Designing a minibinder against a Corynebacterium Rossmann-like domain protein

The target was a putative oxidoreductase/dehydrogenase Rossmann-like domain-containing protein from Corynebacterium.

Target sequence: MGTSPVQRICLIGRDRHVADALARTHHELVGTPAEASVIVISLRGDELLDVLPSLEPLVRPGQVVVHTDPRMGAQVLDPLEVRGALCVALAALGDMWCVSAVDELGTTVGTLLASEMGGVSIVVDDSDRPLIGHVAESLDGARDSYAEALRVLREVTGDEDVASRVVREHLELVARQLGV

Starting binder sequence: MSDEDDDEDEELEEEMEEVVREYVPELRDEVREYLERAEPGLDPSEEEIEENVDTMLENIYGFMMGFLERELGDNDPSPEDFEAVIERLRRALQ

Computed backbone of the complex, before any changes:
């Protein structure tokens, strides 16, 4: 207890970005929810909602349960909250995390965990998660557009350095045009 | 085994633990209120409530220690750096 900053985390789902972020924390991954102090559900949409009934009997009072679907709030975890879990929603915005919860204690814990996972980008009301989902989709779309431009430039020029320079210069121009 | 490293690590860790323990009484009340709201129909015994509070507090304690270890543990902080990190922890707890 006195020298143990390590949490025992049960990771459900195989989202690589979430797994990589948890690896930054040096927390221990364990194989079952019952052995964990924190359960991280890296599933989205119907997969997230579909796993909750199987988790309900496994959750104990005092555990922290986190999901990483950017479109949903911590409120979707209410079936686990009534079992005494503290519920948090995280959303990746790049390497940093948006934090949402239904109460102050969840926001506090979510903020501390996100800080270890790469940093907190913003804290939002749980009801604003659909807007965060929209932001995440928009940023992914922009990245995908640049990735396609880079692929075509590589094909046209046959020169990786030229292709990379063109895209980098355009990104720098866009940043100036947006005032960022 | 390094004599310098063991002594310095132990002293810093103790200081971090003292800071975290300062928040425990206030957090204990918040955690108890949270658990009483979250389980309105379960009617747990007083012993069950205390065990659940202790469990959640251990989780939160671990998160606070993890934050401090990440911010301070490898850098041999100055008193000013230490205070700046503690202030960031206070903001995270609000």
């Amino acid at each position: 207890m006195g020298t143990s900053p390590v949490q025992r985390i049960c990771l459900i789902g195989r989202d690589r970005h979430v797994a990589d972020a948890l690896a930054r924390t040096h927390h221990e991954l364990v194989g079952t929810p019952a052995e964990a102090s924190v359960i991280v559900i890296s599933l989205r949409g119907d997969e997230l909602l579909d796993v909750l009934p199987s988790l309900e009997p496994l959750v104990r009072p005092g555990q922290v349960v986190v999901h990483t679907d950017p479109r949903m709030g911590a409120q979707v975890l209410d079936p686990l909250e009534v079992r005494g879990a503290l519920c948090v929603a995280l959303a990746a915005l790049g390497d940093m995390w948006c934090v949402s919860a239904v109460d102050e204690l969840g926001t506090t814990v979510g903020t501390l965990l996100a800080s270890e996972m790469g940093g907190v980008s913003i804290v939002v009301d749980d009801s604003d998660r659909p807007l965060i989902g929209h932001v995440a989709e928009s940023l992914d779309g922009a990245r995908d557009s640049y990735a396609e431009a880079l692929r075509v430039l590589r094909e046209v020029t046959g020169d990786e350095d030229v292709a990379s320079r063109v895209v980098r210069e355009h990104l720098e121009l866009v940043a100036r045009q947006l005032g960022v | 085994m390094s004599d310098e490293d063991d002594d310095e690590d132990e002293e810093l860790e103790e200081e971090m633990e003292e800071v975290v323990r300062e928040y425990v009484p206030e957090l204990r009340d918040e955690v108890r209120e949270y658990l009483e709201r979250a389980e309105p129909g379960l009617d747990p015994s007083e012993e069950e409530i205390e065990e659940n509070v202790d469990t959640m507090l251990e989780n939160i304690y671990g998160f606070m220690m993890g934050f401090l270890e990440r911010e301070l543990g490898d850098n041999d902080p100055s008193p000013e750096d230490f205070e700046a990190v503690i202030e960031r922890l206070r903001r995270a707890l609000q």

All structures and effects on binding described here were computed, not measured.

1. The first variant combined Tyr34→Ile and Met64→Ala in the binder and ranked far lower than the starting design. It could not be placed reliably on the target. Tyr34 had hydrogen-bonded to the backbone of target Ala85 and lain against Leu86, Asp103 and Leu105, whereas Met64 only grazed target Leu112. Losing the tyrosine was therefore the likelier cause, though the substitutions were not separated.

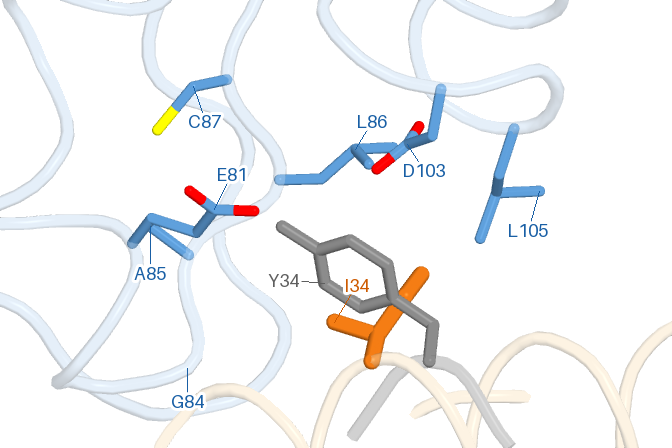
Tyr34→Ile laid onto the earlier pose near target Ala85, Asp103 and Leu105, with the old side chain gray, the new one orange and target residues blue. The close-ups each come from a single predicted structure, whose polar contacts are dashed; the discussion ignores those that don't recur across predictions.

2. Asn52→Gly, in helix 2, was expected to enhance affinity, and this variant became the incumbent. Asparagine had rested on target Pro61, while glycine only brushed Pro61 and Gly62. Binder Thr55 and Asn59 gained contacts with target Gln63 and Val64, respectively, and binder Tyr34 moved its hydrogen bond to target Asp103. Removing the side chain may have let the helix settle against this target loop.

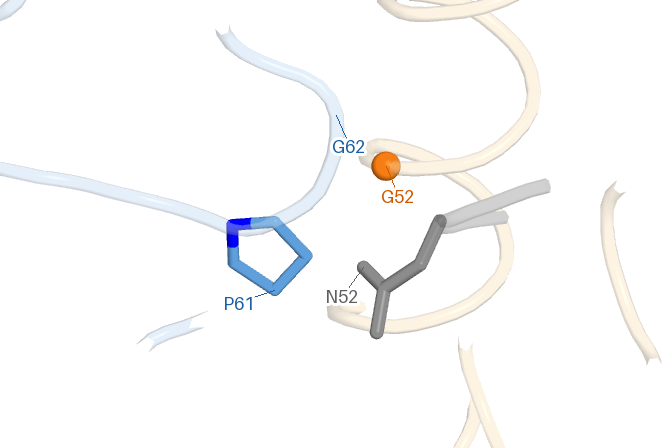
Asn52→Gly beside target Pro61 and Gly62.

3. Tyr61→Glu with Ala92→Arg was computed to be unfavorable. Position 61 still touched target Pro5, but position 92, in helix 3, exchanged packing against target Glu104 and Leu105 for a backbone hydrogen bond to Thr108. Binder Asn59 also lost a hydrogen bond to target Gln7. Either substitution could have been responsible.

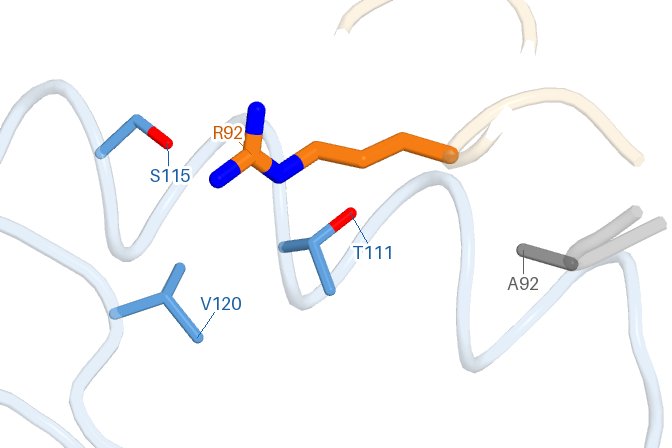
Ala92→Arg near target Thr111, Ser115 and Val120, with the old binder laid onto the new pose.

4. On its own, Thr55→Asn in helix 2 was expected to reduce affinity sharply. Threonine had fitted against target Ser37, Gly62 and Gln63 while hydrogen-bonding to Arg60. Asparagine bonded to the target's Pro61 backbone and kept only Gly62 of the old partners. Both residues are polar, so threonine's compact, branched shape probably mattered.

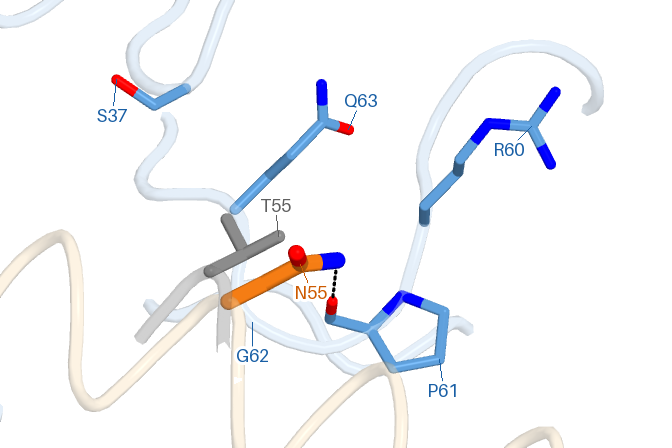
Thr55→Asn among target Ser37, Arg60, Pro61, Gly62 and Gln63.

5. Pairing Gly52→Pro with Phe63→His gave a variant that ranked far lower. Phe63, in helix 2, had occupied a largely hydrophobic patch formed by target Gln7, Val38, Val109, Leu112 and Leu113. The more polar histidine retained Leu112 and hydrogen-bonded to target Glu116, and the binder shifted. Pro52 met target Pro61, but proline can also strain a helix, so both changes may have contributed.

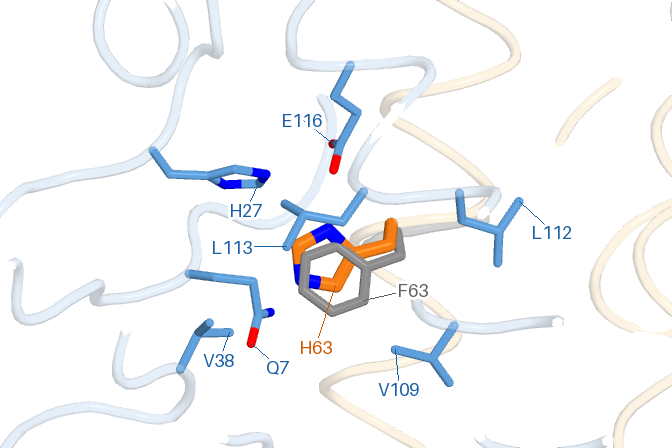
Phe63→His with target Val38, Val109, Leu112, Leu113 and Glu116.

6. Tyr34→His, in helix 1, was computed to be strongly unfavorable. Histidine kept target Asp103 and Leu105 as partners and added Glu81, Leu86 and a hydrogen bond to the Ala85 backbone, so its own contacts did not explain the result. The cost may have arisen elsewhere, as binder Glu30 approached the like-charged target Glu104 and helix 2 lost contacts with target Gln7, Gln63 and Leu113.

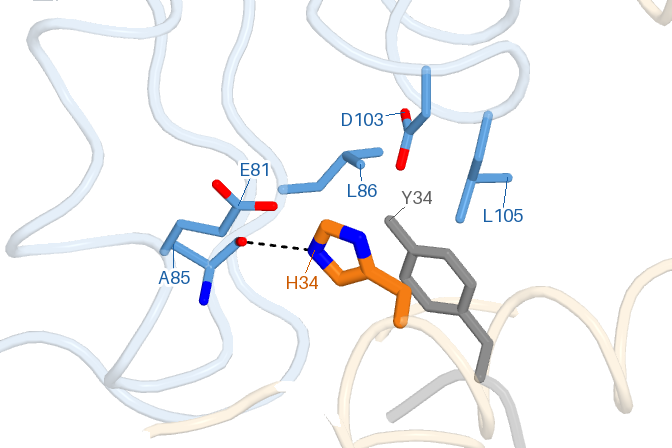
Tyr34→His with target Glu81, Ala85, Leu86, Asp103 and Leu105.

7. Together, Leu42→Tyr, Gly52→Arg and Gly66→Arg ranked far below the incumbent. Arg66 formed a salt bridge with target Glu116 and hydrogen bonds to His27 and the Thr25 backbone, while Arg52 leaned on target Pro61. However, the binder moved, its loop residue 42 left target Arg83, and its Thr55 came away from target Gly62 and Gln63. The new polar contacts apparently could not make up for the displacement.

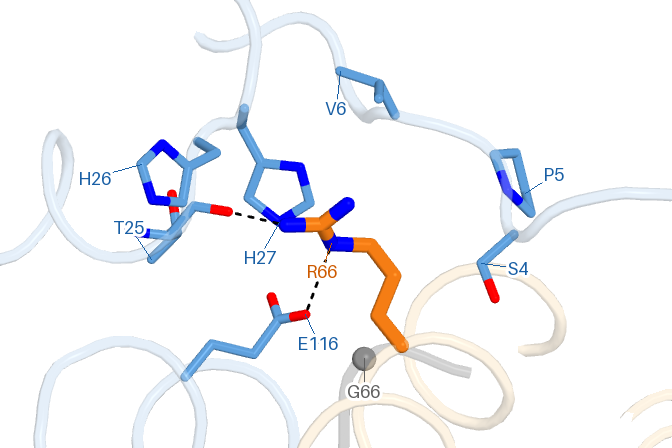
Gly66→Arg near target Ser4, Thr25, His27 and Glu116.

8. Ala38→Arg plus Glu69→His was computed to be favorable, and both were carried forward. Where alanine had made no lasting contact, Arg38 reached from helix 1 to form salt bridges with target Glu81 and Asp103. His69 gave up the glutamate's hydrogen bonds to target Ser4, and binder Arg91 gained a salt bridge with target Glu104. Matching the acidic patch with a positive charge was a plausible source of the gain, although Arg38 was never tested alone.

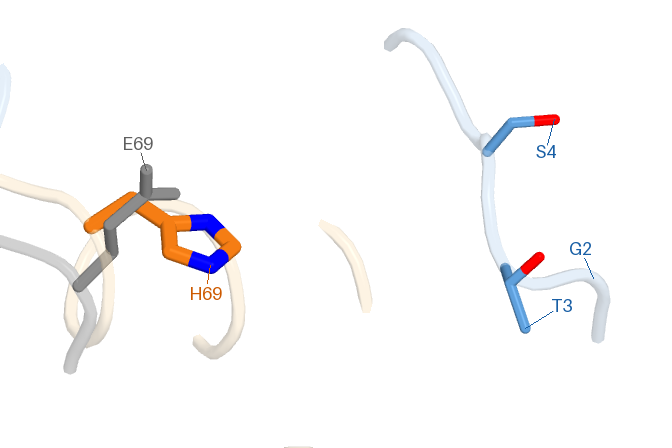
Glu69→His beside target Gly2, Thr3 and Ser4.

9. Phe63→Leu was expected to reduce affinity greatly. The ring had spanned target Gln7, Val109, Leu112 and Leu113, but leucine reached only Leu112, and the pose changed. Hydrophobicity alone seemed insufficient without the reach and flat face of phenylalanine.

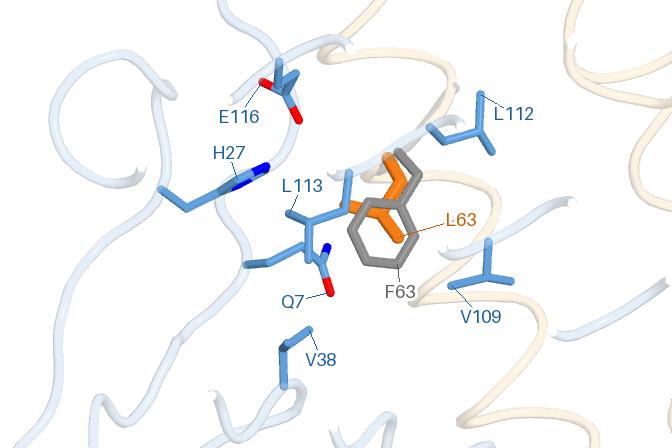
Phe63→Leu with target Gln7, Val109, Leu112 and Leu113.

10. The helix 2 substitutions Met56→Leu and Asn59→Val ranked lower. Leu56 preserved the contact with target Gly62. Val59 sat against target Gln7, Ser37, Val38 and Val64, but its side chain could not reproduce the asparagine's hydrogen bonds to Gln7, Ser37 and the Gly62 backbone. That loss was a likely contributor, along with broken salt bridges to target Arg8 and Glu104.

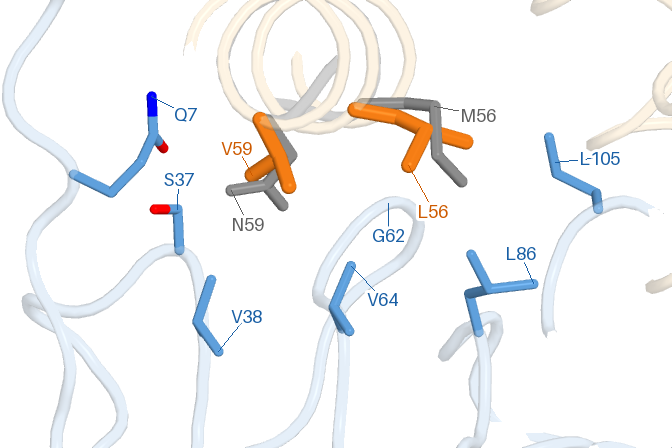
Asn59→Val and Met56→Leu near target Gln7, Ser37, Gly62 and Val64.

11. A variant carrying Thr55→Ser, Tyr61→Gly and Leu93→Ile was computed to be highly unfavorable. Serine, lacking threonine's methyl group, held target Gly62 but lost Ser37 and Gln63. Gly61 dropped the tyrosine's contacts with target Met1, Gly2 and Pro5 and may have loosened helix 2. Ile93 still touched target Leu105, making it the least obvious cause.

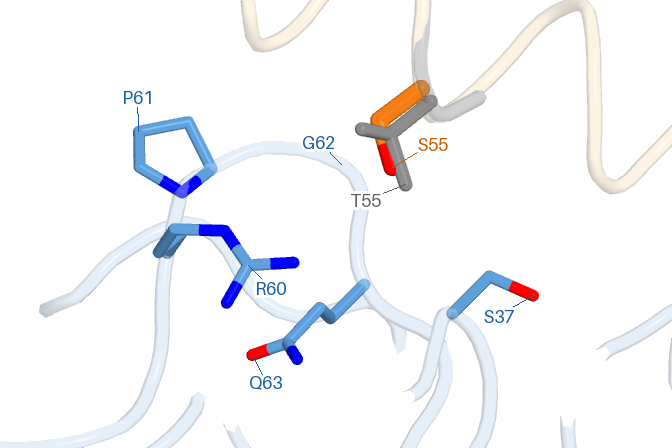
Thr55→Ser with target Ser37, Arg60, Gly62 and Gln63.

12. Thr55→Asn combined with Phe63→Trp ranked much lower. Asn55 only skimmed target Arg60 and Pro61. Tryptophan kept target Val109 and Leu112 but traded Gln7 and Leu113 for Val64 and Leu86. Because Thr55→Asn had already fared badly alone, the effect of the larger ring remained uncertain.

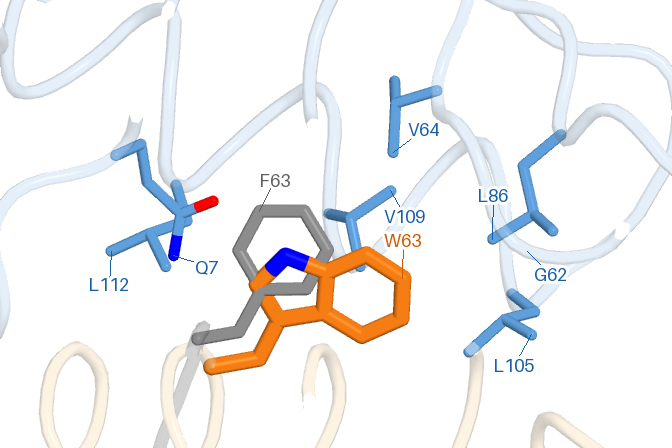
Phe63→Trp near target Val64, Leu86, Val109 and Leu112, with the old binder laid onto the new pose.

13. With Gly52→Lys and Arg91→Glu, a large reduction in affinity was expected. Lysine put a side chain back against target Pro61, and the binder shifted, separating its Thr55 from target Ser37. The charge reversal at position 91 removed the salt bridge to target Glu104. Crowding and lost charge pairing could each have played a part.

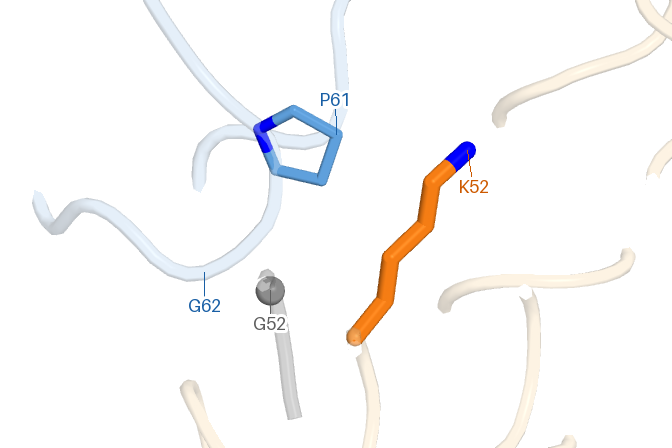
Gly52→Lys beside target Pro61 and Gly62.

14. Gly52→His and Arg70→His were jointly computed to be very unfavorable. No dependable binding pose emerged, so the new contacts were unknown. In the incumbent, binder loop residue Arg70 had touched target Ser115. Bulk at position 52 was again a suspect, but it was not isolated.

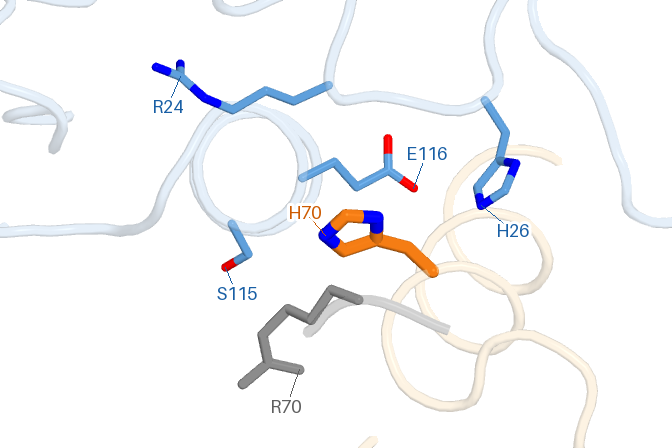
Arg70→His with target Arg24, His26, Ser115 and Glu116.

15. In helix 3, Arg88→Asn with Ala92→Ile ranked lower. Asn88 lost the arginine's light contacts around target Thr108. Ile92 left target Glu104 and Leu105 for Thr111 and Leu112, with a backbone hydrogen bond to Thr108. The binder was repositioned and its Thr55 lost target Ser37 and Gln63, suggesting that the new packing came at the expense of helix 2.

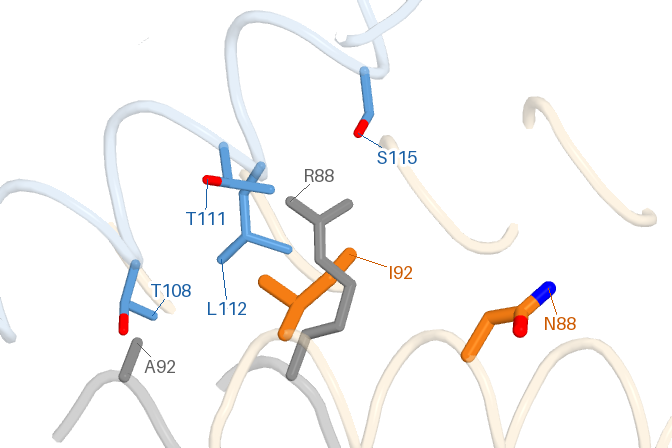
Ala92→Ile and Arg88→Asn near target Thr108, Thr111 and Leu112, with the old binder laid onto the new pose.

16. Glu39→Ala, Ile60→Leu and Phe82→Leu together were expected to enhance affinity and gave the new incumbent. Loop residue 39 went from lying against target Pro61 and Gly84 to grazing Val82. Leu60 made faint new contact with target Leu105 and Val109, and position 82 of the binder had no stable target contact before or after. These modest changes did not clearly explain the gain.

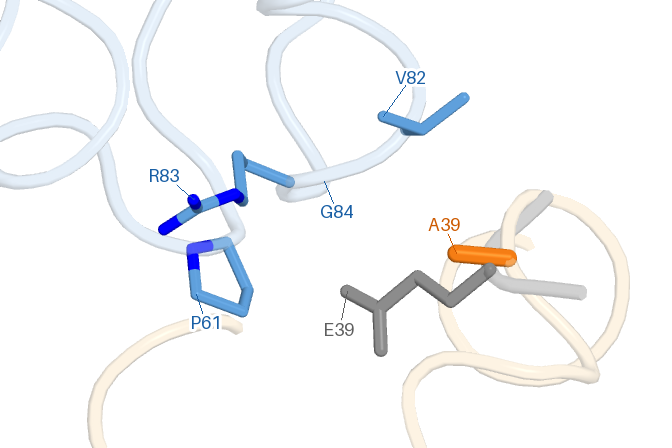
Glu39→Ala near target Pro61, Val82, Arg83 and Gly84.

17. Asp9→Met, early in helix 1, was computed to be essentially neutral and was not kept. Neither side chain engaged the target consistently, which probably explained why exchanging a charge for a hydrophobic group mattered so little.

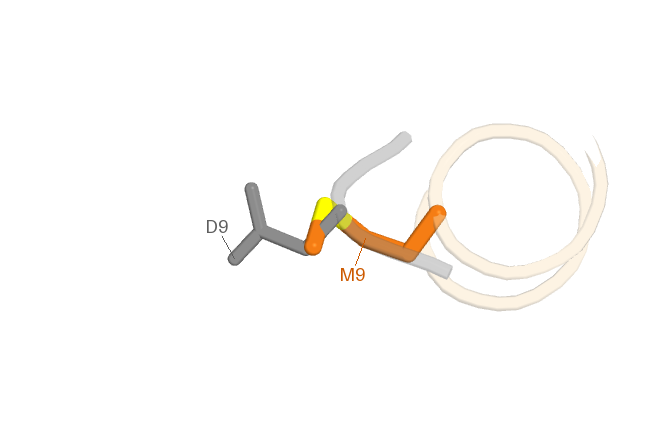
Asp9→Met, with no target residue close enough to be drawn.

18. The combination of Asp9→Met, Tyr34→Arg and Thr55→Asn ranked far lower. Met9 again found no steady partner, while Arg34 formed salt bridges with target Glu81 and Asp103. Asn55 lost target Ser37, Arg60 and Gln63, as it had in variant 4. That alone could have accounted for the drop, leaving the effect of Arg34 unresolved.

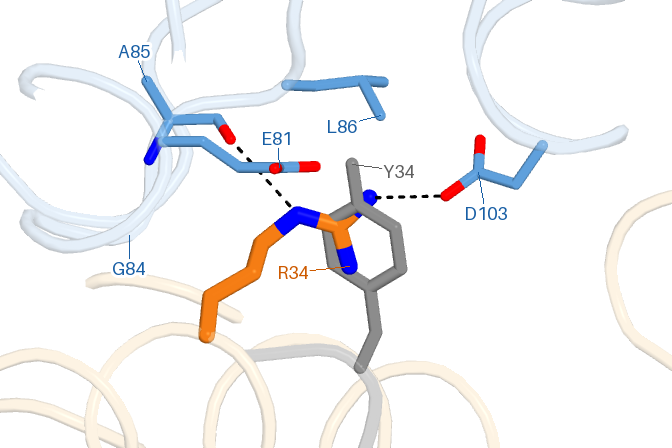
Tyr34→Arg near target Glu81, Ala85 and Asp103, with the old binder laid onto the new pose.

The best design overall was variant 16, which carried Ala38→Arg, Glu39→Ala, Asn52→Gly, Ile60→Leu, Glu69→His and Phe82→Leu. It ranked far higher than the starting design, and its interface was predicted with confidence.

Final binder sequence: MSDEDDDEDEELEEEMEEVVREYVPELRDEVREYLERRAPGLDPSEEEIEEGVDTMLENLYGFMMGFLHRELGDNDPSPEDLEAVIERLRRALQ

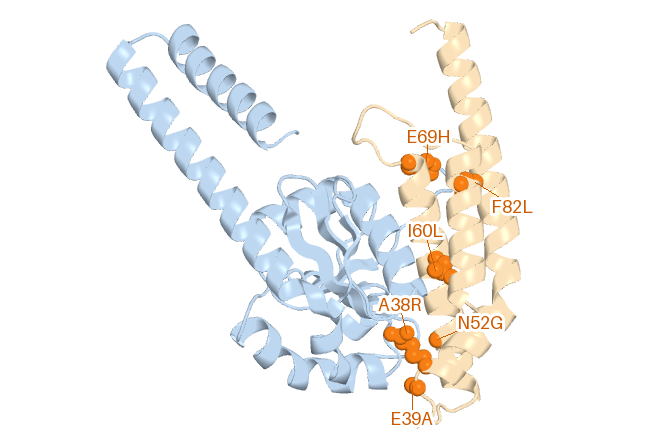
The final complex, with the target pale blue, the binder pale orange and side chains that differ from the start shown as orange spheres.

The predictions favored a binder with helix 2 seated closely on the target. That meant glycine at position 52 opposite target Pro61, threonine at 55 against target Ser37, Arg60, Gly62 and Gln63, and phenylalanine at 63 on the patch around target Val109, Leu112 and Leu113. On helix 1, they favored tyrosine at 34, hydrogen-bonded to target Asp103 and resting on Leu105. Single substitutions supported each of these choices. Less direct evidence, from combined substitutions, favored a hydrogen-bonding asparagine at 59, an arginine at 38 facing target Glu81 and Asp103, and a small alanine at 92 beside target Glu104 and Leu105.

The predictions argued against asparagine at binder position 55, leucine at 63 and histidine at 34, and probably against histidine at 63 or added bulk at 52 and 92. New salt bridges and hydrogen bonds did not rescue variants in which helix 2 lost its fit.